# Editing an antibody Fv against a helix-turn-helix protein

The target is a helix-turn-helix protein from Betaproteobacteria: MTPLRIARKQKNLTQKALAQVVGVSQAHISMVESGSERASAQLAEKLVEVIGRKLITEEQVLYPERYQND

The starting Fv, with its heavy (H:) and light (L:) chains each numbered sequentially: VH: EVQLVESGGGLVQPGGSLRLSCAASGFTFSDYDMNWVRQAPGKGLEWVSYISDSSLLIYYADSVKGRFTISRDNAKNSLYLQMNSLRAEDTAVYYCARFQPVSVGGTRYSVMAYWGQGTLVTVSS VL: DIVMTQSPLSLPVTPGEPASISCRSSQSLLESDGDNMLDWYLQKPGQSPQLLIYLASNRFSGVPDRFSGSGSGTDFTLKISRVEAEDVGVYYCMQNYELFTFGQGTRLEIK

The predicted pose of the binder on its target:
């Protein structure tokens, strides 16, 4: 589980619902979450703002590979 | 001890307005998402509204959209529901409920585990 | 909108016997990550609701193991293996796939 996926699920958000709130496709959220694509700095900032800094940091969004599954 | 105490209920005529409050204590209010849920006398539960800890995610049931406004003041540990253009079908006990994170496998989910005792709103001519 | 339909609406049970409550949704509650977005609540007489089961099958802390939840997609079941007097109340399913919708409730009574 990546930090973004854990934080999203704690907010009871589907990937589709989160994508709608931040203005991107569900597929893009899925790839950012898995680390297959890197979020832009702007997208990372909006994700942290919507989900909350206590659950997720911009570094955790941008560099999920630095945070092991836990 | 987590406590949620609703207030502000009462008798109001159709078309009137009322503001409900929910005072929170025993936890860090600013860390938690909140809901309003109502129950008409002798009837089932109906979710009314949700607000995230930051107030950036806000949702309403279709039955109240455009008439009710949820808000919170994290500095005062308080949740609010402004109810305008009230109708007879809005007559209910109104509960505030706090989301509680729970673990499921390696992930998380949030459930309405803590509820206040409710405040009665009666809309009648 | 997702409609939640419970059956039966009234359930008289002899103490010590099993009970089963059905909940059906108008569309699948199976989320892309494999979770069924369905919770169960009990409202005992004169009390606020309390959580029993979350994500179809997980017992909340302090809920007795005689309560179990099962199902997937559109069909869900809450089972009580041996009903006790303290289990009296109204049981609600609630979907959390798209906002929140409760079923109409099932009143469990001891006969």
């Amino acid at each position: 589980m990546t930090p973004l996926r854990i934080a999203r699920k704690q907010k009871n958000l589907t990937q589709k619902a989160l994508a709608q709130v931040v203005g991107v496709s569900q597929a893009h959220i899925s790839m950012v979450e898995s680390g297959s694509e890197r979020a832009s700095a702007q997208l990372a900032e909006k994700l942290v703002e919507v989900i909350g800094r206590k659950l997720i940091t911009e570094e955790q969004v941008l560099y999920p590979e630095r945070y092991q599954n836990d | 001890e987590v406590q949620l105490v609703e207030s502000g209920g009462g008798l109001v005529q159709p078309g009137g307005s009322l503001r409900l409050s929910c005072a929170a204590s025993g936890f860090t209010f600013s860390d938690y998402d909140m809901n309003w849920v109502r129950q008409a006398p002798g009837k089932g539960l109906e979710w009314v509204s949700y607000i995230s800890d930051s107030s950036l995610l806000i949702y309403y049931a279709d039955s109240v959209k455009g008439r009710f406004t949820i808000s919170r003041d994290n500095a005062k540990n308080s949740l609010y529901l402004q109810m305008n253009s009230l109708r007879a079908e809005d007559t209910a006990v109104y509960y505030c409920a706090r989301f509680q994170p729970v673990s499921v496998g390696g992930t998380r989910y949030s459930v309405m585990a803590y509820w206040g005792q409710g405040t009665l709103v009666t809309v009648s001519s | 909108d997702i409609v939640m339909t419970q059956s039966p609406l009234s359930l008289p049970v002899t103490p010590g016997e099993p009970a089963s409550i059905s909940c059906r949704s108008s569309q699948s509650l199976l989320e892309s990550d494999g979770d069924n977005m369905l919770d169960w609540y009990l409202q005992k007489p004169g009390q606020s609701p309390q959580l029993l089961i979350y994500l179809a099958s997980n017992r909340f802390s302090g809920v007795p193991d005689r309560f179990s939840g099962s199902g997937s997609g559109t069909d869900f079941t809450l089972k009580i293996s041996r009903v006790e007097a303290e289990d009296v109340g109204v049981y609600y399913c609630m979907q959390n796939y798209e906002l929140f919708t409760f079923g109409q409730g099932t009143r469990l009574e001891i006969k």

All structures and effects on binding here are a computer model's presumably reasonable guesses, not measurements.

## Trial 1: H:D33I

Would swapping the starting design for the H:D33I variant improve our hit?

Prediction: No, a large setback. H:D33, in CDR-H1, forms a salt bridge with target K11. Isoleucine still lies against the lysine but cannot balance its charge, which probably explains the loss. New contacts from H:Y50, H:Y59 and H:F99 do not compensate.

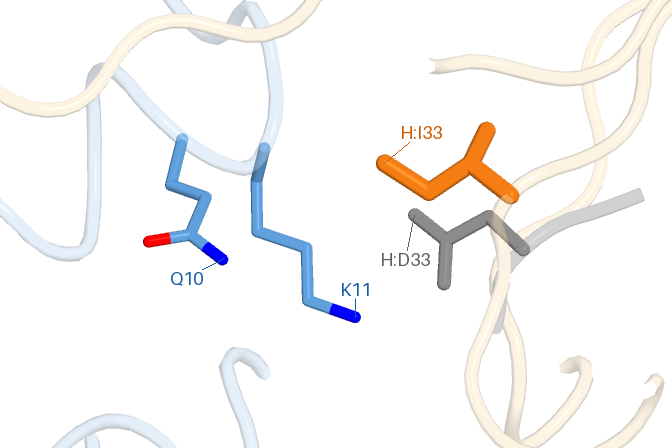
H:D33I beside target Q10 and K11, with the old side chain gray, the new one orange and target residues blue. Only one of the repeated predictions is pictured each time, with dashes for its possible hydrogen bonds; the text follows the consensus of the predictions, so the two can differ.

## Trial 2: H:D33W and H:F99H

Is binding lower or higher after H:D33W and H:F99H?

Prediction: Much lower. The edits remove the acid paired with target K11 and a CDR-H3 phenylalanine that grazes target N12. The variant cannot be placed reliably, so its contacts are unknown, though losing the salt bridge is again a plausible cause.

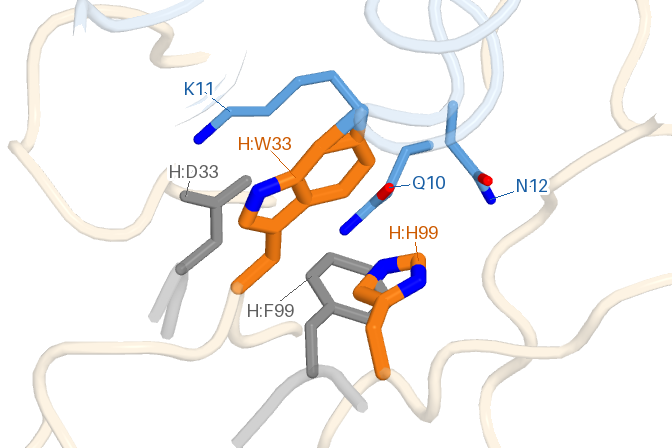
H:D33W and H:F99H with target Q10, K11 and N12.

## Trial 3: H:D33E and L:D33Y

Is the variant with H:D33E and L:D33Y a stronger binder than the current lead, still the starting design?

Prediction: No, weaker. The longer H:E33 keeps the salt bridge to target K11. In CDR-L1, L:Y33 gives up salt bridges to target R8 and K9, instead resting against target R5 and K9 and hydrogen bonding to target E33. Removing an acid from this basic helix is the likelier cost, but neither edit is tested alone.

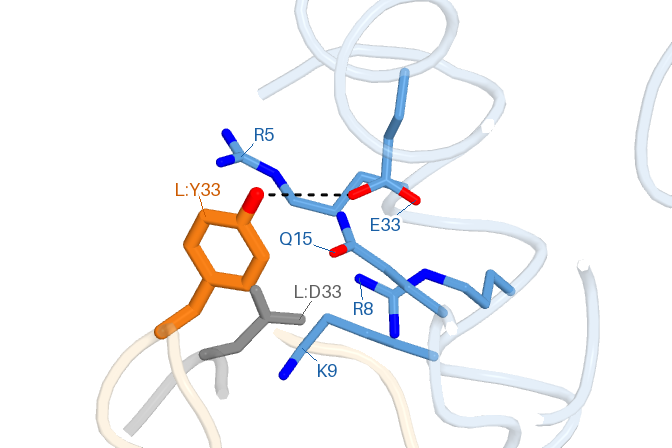
L:D33Y with target R5, R8, K9, Q15 and E33.

## Trial 4: H:Y59F

Is binding diminished in the H:Y59F variant?

Prediction: No; it is enhanced. In CDR-H2, H:Y59 only skims target L13 and V21, whereas phenylalanine settles against both. Dropping the hydroxyl probably suits this nonpolar patch. H:R108 also gains a hydrogen bond to target Q10. This variant becomes the current lead.

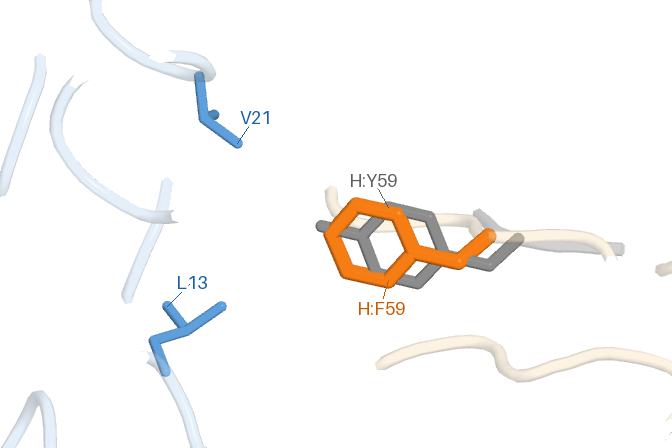
H:Y59F beside target L13 and V21.

## Trial 5: H:F59I and L:S32D

What do H:F59I and L:S32D do to binding?

Prediction: They impair it severely. H:I59 loses target V21 and only brushes target L13, suggesting that a branched side chain lacks the ring's reach. In CDR-L1, L:D32 loses the serine's hydrogen bond to target Q15 and hardly engages target R5. Either edit could be responsible.

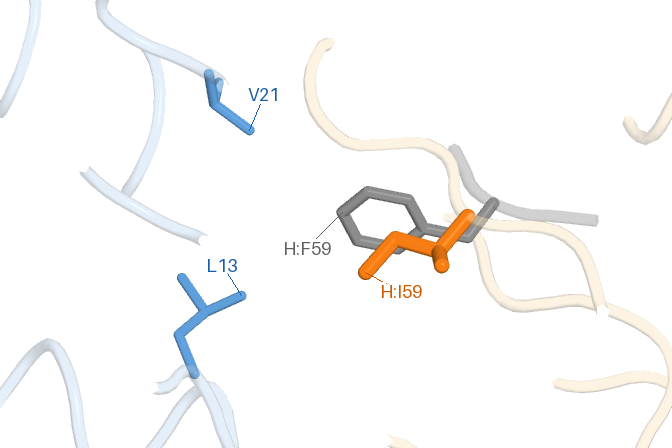
H:F59I beside target L13 and V21.

## Trial 6: H:D31N and H:S52T

Would adding H:D31N and H:S52T to the current lead improve our hit?

Prediction: No, a setback. In CDR-H1, the salt bridge from H:D31 to target K54 becomes a hydrogen bond from a neutral amide. H:T52, like the serine, scarcely meets target K11. The lost charge is a reasonable suspect, although H:F59 also loses contact with target V21.

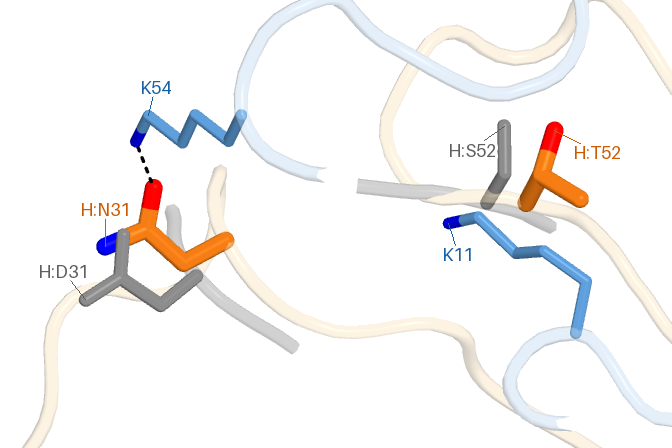
H:D31N and H:S52T with target K11 and K54.

## Trial 7: H:Y50F and L:D33P

Is binding lower or higher after H:Y50F and L:D33P?

Prediction: Lower. In the current lead, L:D33 forms salt bridges with target R5, R8 and K9, while proline only rests against target M1. That loss seems to outweigh any relief of repulsion from nearby target E33. Either ring at H:50, in CDR-H2, just grazes target K11.

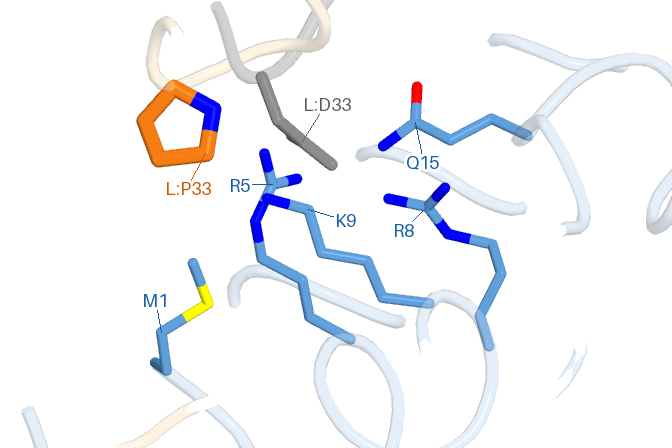
L:D33P with target M1, R5, R8, K9 and Q15.

## Trial 8: H:S52I and L:D33F

Do H:S52I and L:D33F make a stronger binder than the current lead?

Prediction: No, a far weaker one. L:F33 leans on target R5 but cannot replace the aspartate's salt bridges. In CDR-H2, H:I52 brushes target V50 instead of K11, and H:F59 loses target V21. The missing acid probably hurts, and the added bulk at H:52 may contribute.

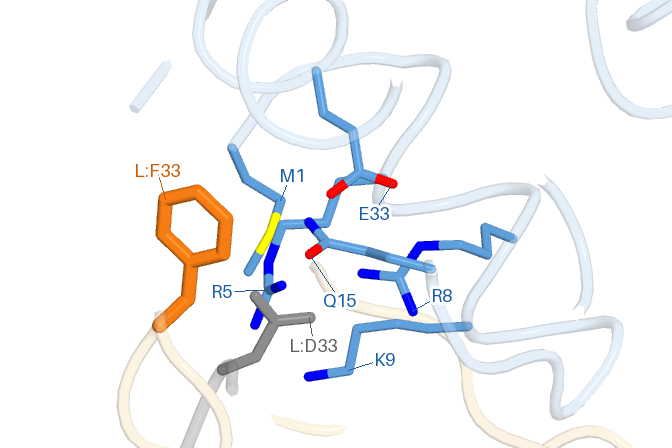
L:D33F with target M1, R5, R8, K9, Q15 and E33.

## Trial 9: H:R108H and L:D35Y

Is binding diminished in the variant with H:R108H and L:D35Y?

Prediction: No, it is about the same. In CDR-H3, H:H108 loses the arginine's hydrogen bond to target Q10 but lies along target I6, K9 and Q10. In CDR-L1, L:Y35 gives up a salt bridge to target K9 and finds no lasting partner. That bridge may be dispensable, or offset by gains such as a backbone hydrogen bond from H:Y109 to target Q10. Neither edit is kept.

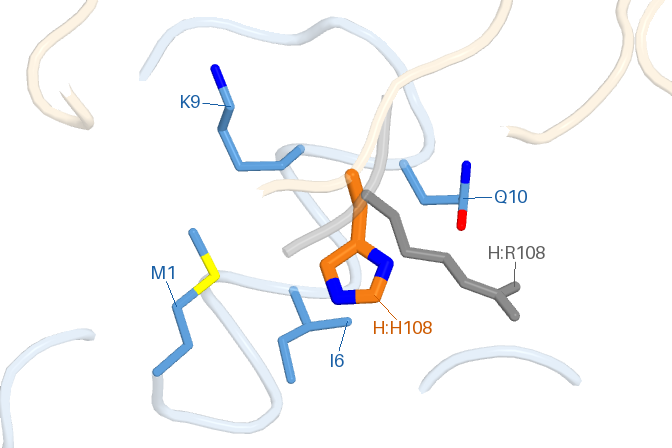
H:R108H with target M1, I6, K9 and Q10.

## Trial 10: H:R108E

What does H:R108E do to binding?

Prediction: It impairs binding. Glutamate stays against target Q10 but loses the hydrogen bond, without the broader contact that histidine makes. Although the target helix is basic, this position seems to reward surface coverage or hydrogen bonding more than negative charge.

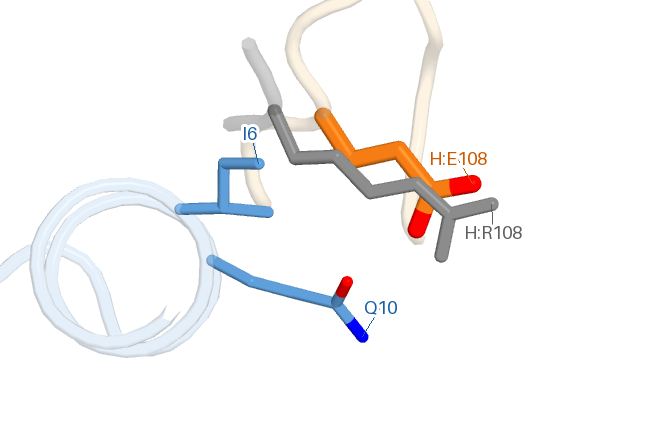
H:R108E beside target I6 and Q10.

## Trial 11: H:F59E and H:S110E

Would swapping the current lead for the variant with H:F59E and H:S110E improve our hit?

Prediction: No, a major setback. No dependable bound structure emerges, so only the old contacts offer clues. One acid replaces the ring covering nonpolar target L13 and V21. The other replaces a small CDR-H3 serine that hydrogen bonds to the backbone of target Q10. Both sites plausibly resist a long, charged side chain.

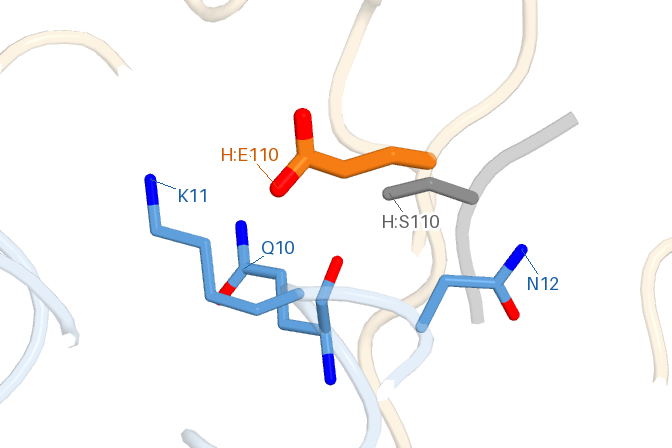
H:S110E with target Q10, K11 and N12.

## Trial 12: H:T107F and H:Y109S

Is binding lower or higher after H:T107F and H:Y109S?

Prediction: Lower. In CDR-H3, H:F107 meets target Q10 where threonine meets target K9, and H:S109 trades ring contact with target N12 for a hydrogen bond. Between them, H:R108 lets go of target Q10 and touches target M1. This rearrangement may be the cost.

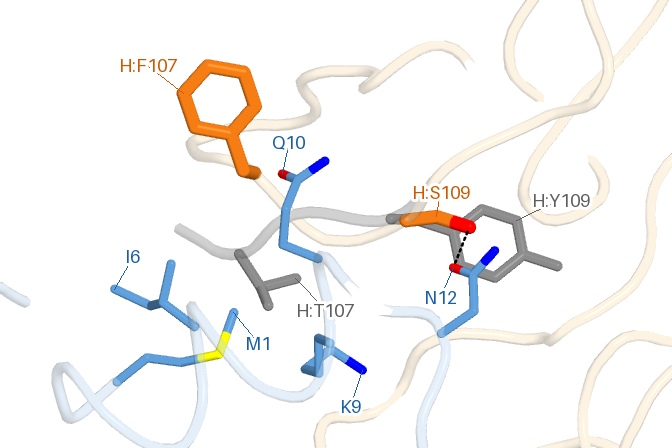
H:T107F and H:Y109S with target M1, I6, K9, Q10 and N12.

## Trial 13: H:D53Y and L:F100Y

Is the variant with H:D53Y and L:F100Y a stronger binder than the current lead?

Prediction: Yes, stronger. In CDR-H2, H:Y53 gives up a salt bridge to target K11, but lies against target G52 and K54 and hydrogen bonds to the backbone of target R53 and K54. Gripping this loop probably repays the loss, especially as H:D33 still pairs with target K11. In CDR-L3, either ring at L:100 only grazes target N12 here, though a contribution cannot be excluded. Both edits join the current lead.

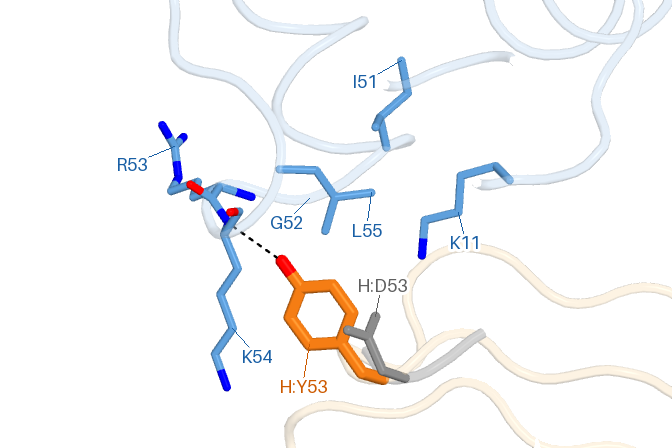
H:D53Y with target K11 and I51 through L55.

## Trial 14: H:S55G

Is binding diminished in the H:S55G variant?

Prediction: No, it is essentially unchanged. Neither serine nor glycine at this CDR-H2 position stays in contact with the target, so there is apparently little to lose. The current lead keeps its serine.

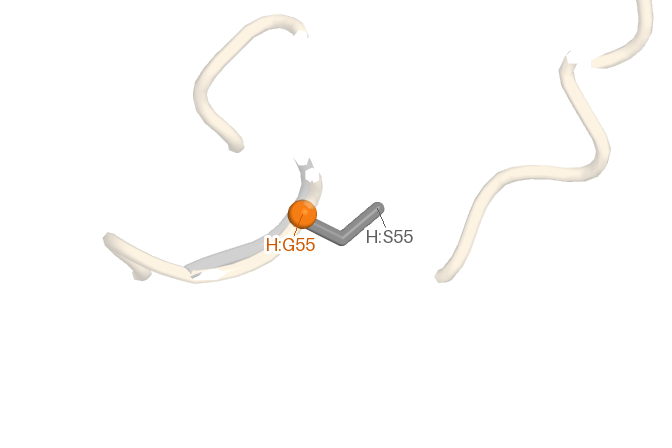
H:S55G, with no target residue near enough to be drawn.

## Trial 15: H:L56I and L:S32I

What do H:L56I and L:S32I do to binding?

Prediction: They enhance it. In CDR-H2, H:I56 rests against target E49 just as leucine does. L:I32 skims target R8 and Q15, where serine skims only the latter. These small differences do not explain the gain. Both edits are carried forward.

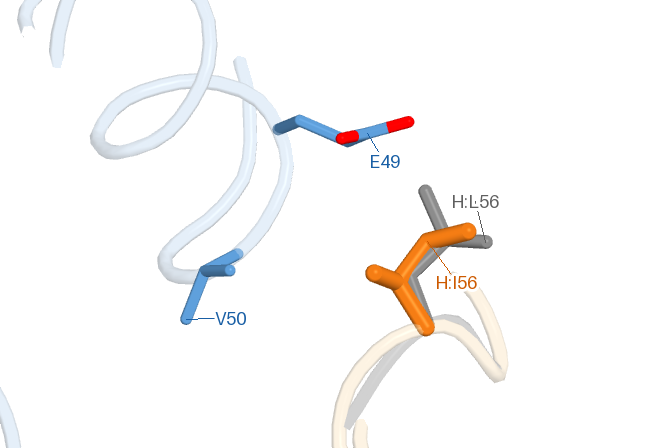
H:L56I beside target E49 and V50.

## Trial 16: H:S30R and H:F99L

Would adding H:S30R and H:F99L to the current lead improve our hit?

Prediction: No, it is a lateral change. In CDR-H1, H:R30 loses a backbone hydrogen bond to target K54, while H:L99 remains as marginal to target N12 as phenylalanine. A hydrogen bond that L:Y100 makes to target N12 in the current lead also disappears, suggesting that neither bond is essential. The edits are set aside.

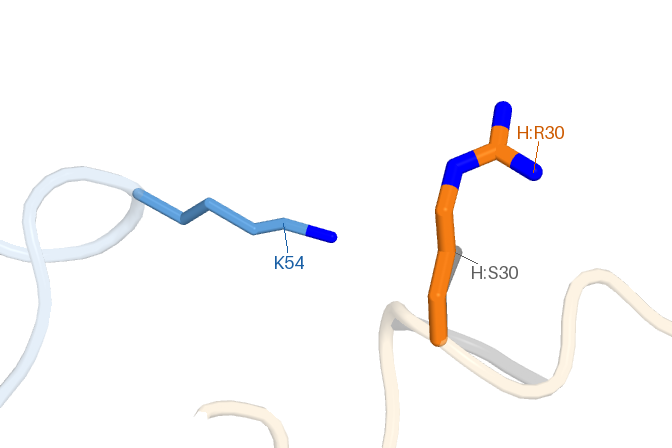
H:S30R beside target K54.

## Trial 17: H:S110I

Is binding lower or higher after H:S110I?

Prediction: Much lower. Isoleucine touches target Q10, K11 and N12 and keeps the backbone hydrogen bond to N12, but has no hydroxyl to bond to the backbone of target Q10. H:P101 and L:N96 also lose their target contacts. The larger side chain probably both removes a key bond and crowds its neighbors away.

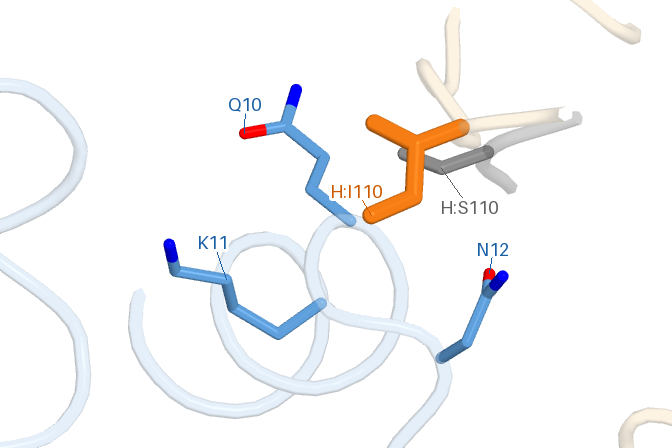
H:S110I with target Q10, K11 and N12.

## Trial 18: H:P101Y and H:Y109S

Do H:P101Y and H:Y109S make a stronger binder than the current lead?

Prediction: No, a roughly equivalent one. In CDR-H3, H:Y101 keeps contact with target Q10 and reaches target L55. H:S109 again trades ring contact for a hydrogen bond to target N12, and L:N96 loses touch with that residue. Gains and losses may cancel, or both edits may be neutral. Neither is kept.

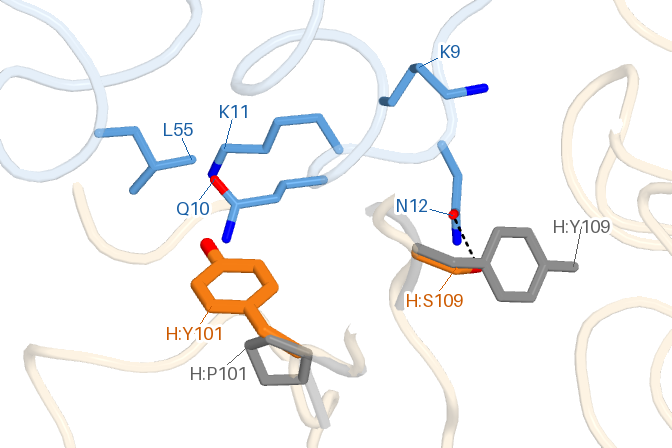
H:P101Y and H:Y109S with target K9 through N12 and L55.

## Which design is best overall?

The lead from trial 15 carries H:D53Y, H:L56I, H:Y59F, L:S32I and L:F100Y. It is predicted to bind far better than the start, with a confidently modelled interface.

Its sequence: VH: EVQLVESGGGLVQPGGSLRLSCAASGFTFSDYDMNWVRQAPGKGLEWVSYISYSSILIFYADSVKGRFTISRDNAKNSLYLQMNSLRAEDTAVYYCARFQPVSVGGTRYSVMAYWGQGTLVTVSS VL: DIVMTQSPLSLPVTPGEPASISCRSSQSLLEIDGDNMLDWYLQKPGQSPQLLIYLASNRFSGVPDRFSGSGSGTDFTLKISRVEAEDVGVYYCMQNYELYTFGQGTRLEIK

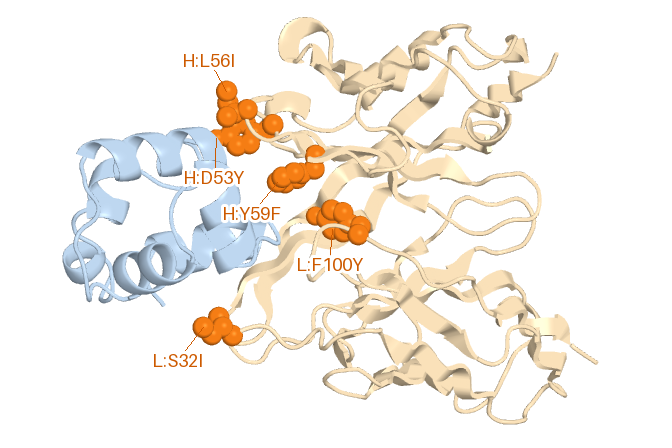
The final complex, with the target pale blue, the binder pale orange and side chains that differ from the start as orange spheres.

## What does this target want from a binder?

The predictions favor well-placed acids facing basic residues: H:D33 at target K11 and, judging from paired edits, L:D33 at the target helix bearing R5 and K9, and H:D31 at target K54. They favor a small hydrogen bond donor, serine, at H:110 against the backbone of target Q10, with H:R108 covering the same residue.

In CDR-H2 they favor aromatic rings: phenylalanine at H:59 on target L13 and V21, and probably tyrosine at H:53 on the target loop from G52 to K54. Isoleucines at H:56 and L:32 are favored as a pair, for unclear reasons.

They argue against removing those key acids, enlarging H:110, replacing the ring at H:59, or adding negative charge at H:108 simply because the target is basic.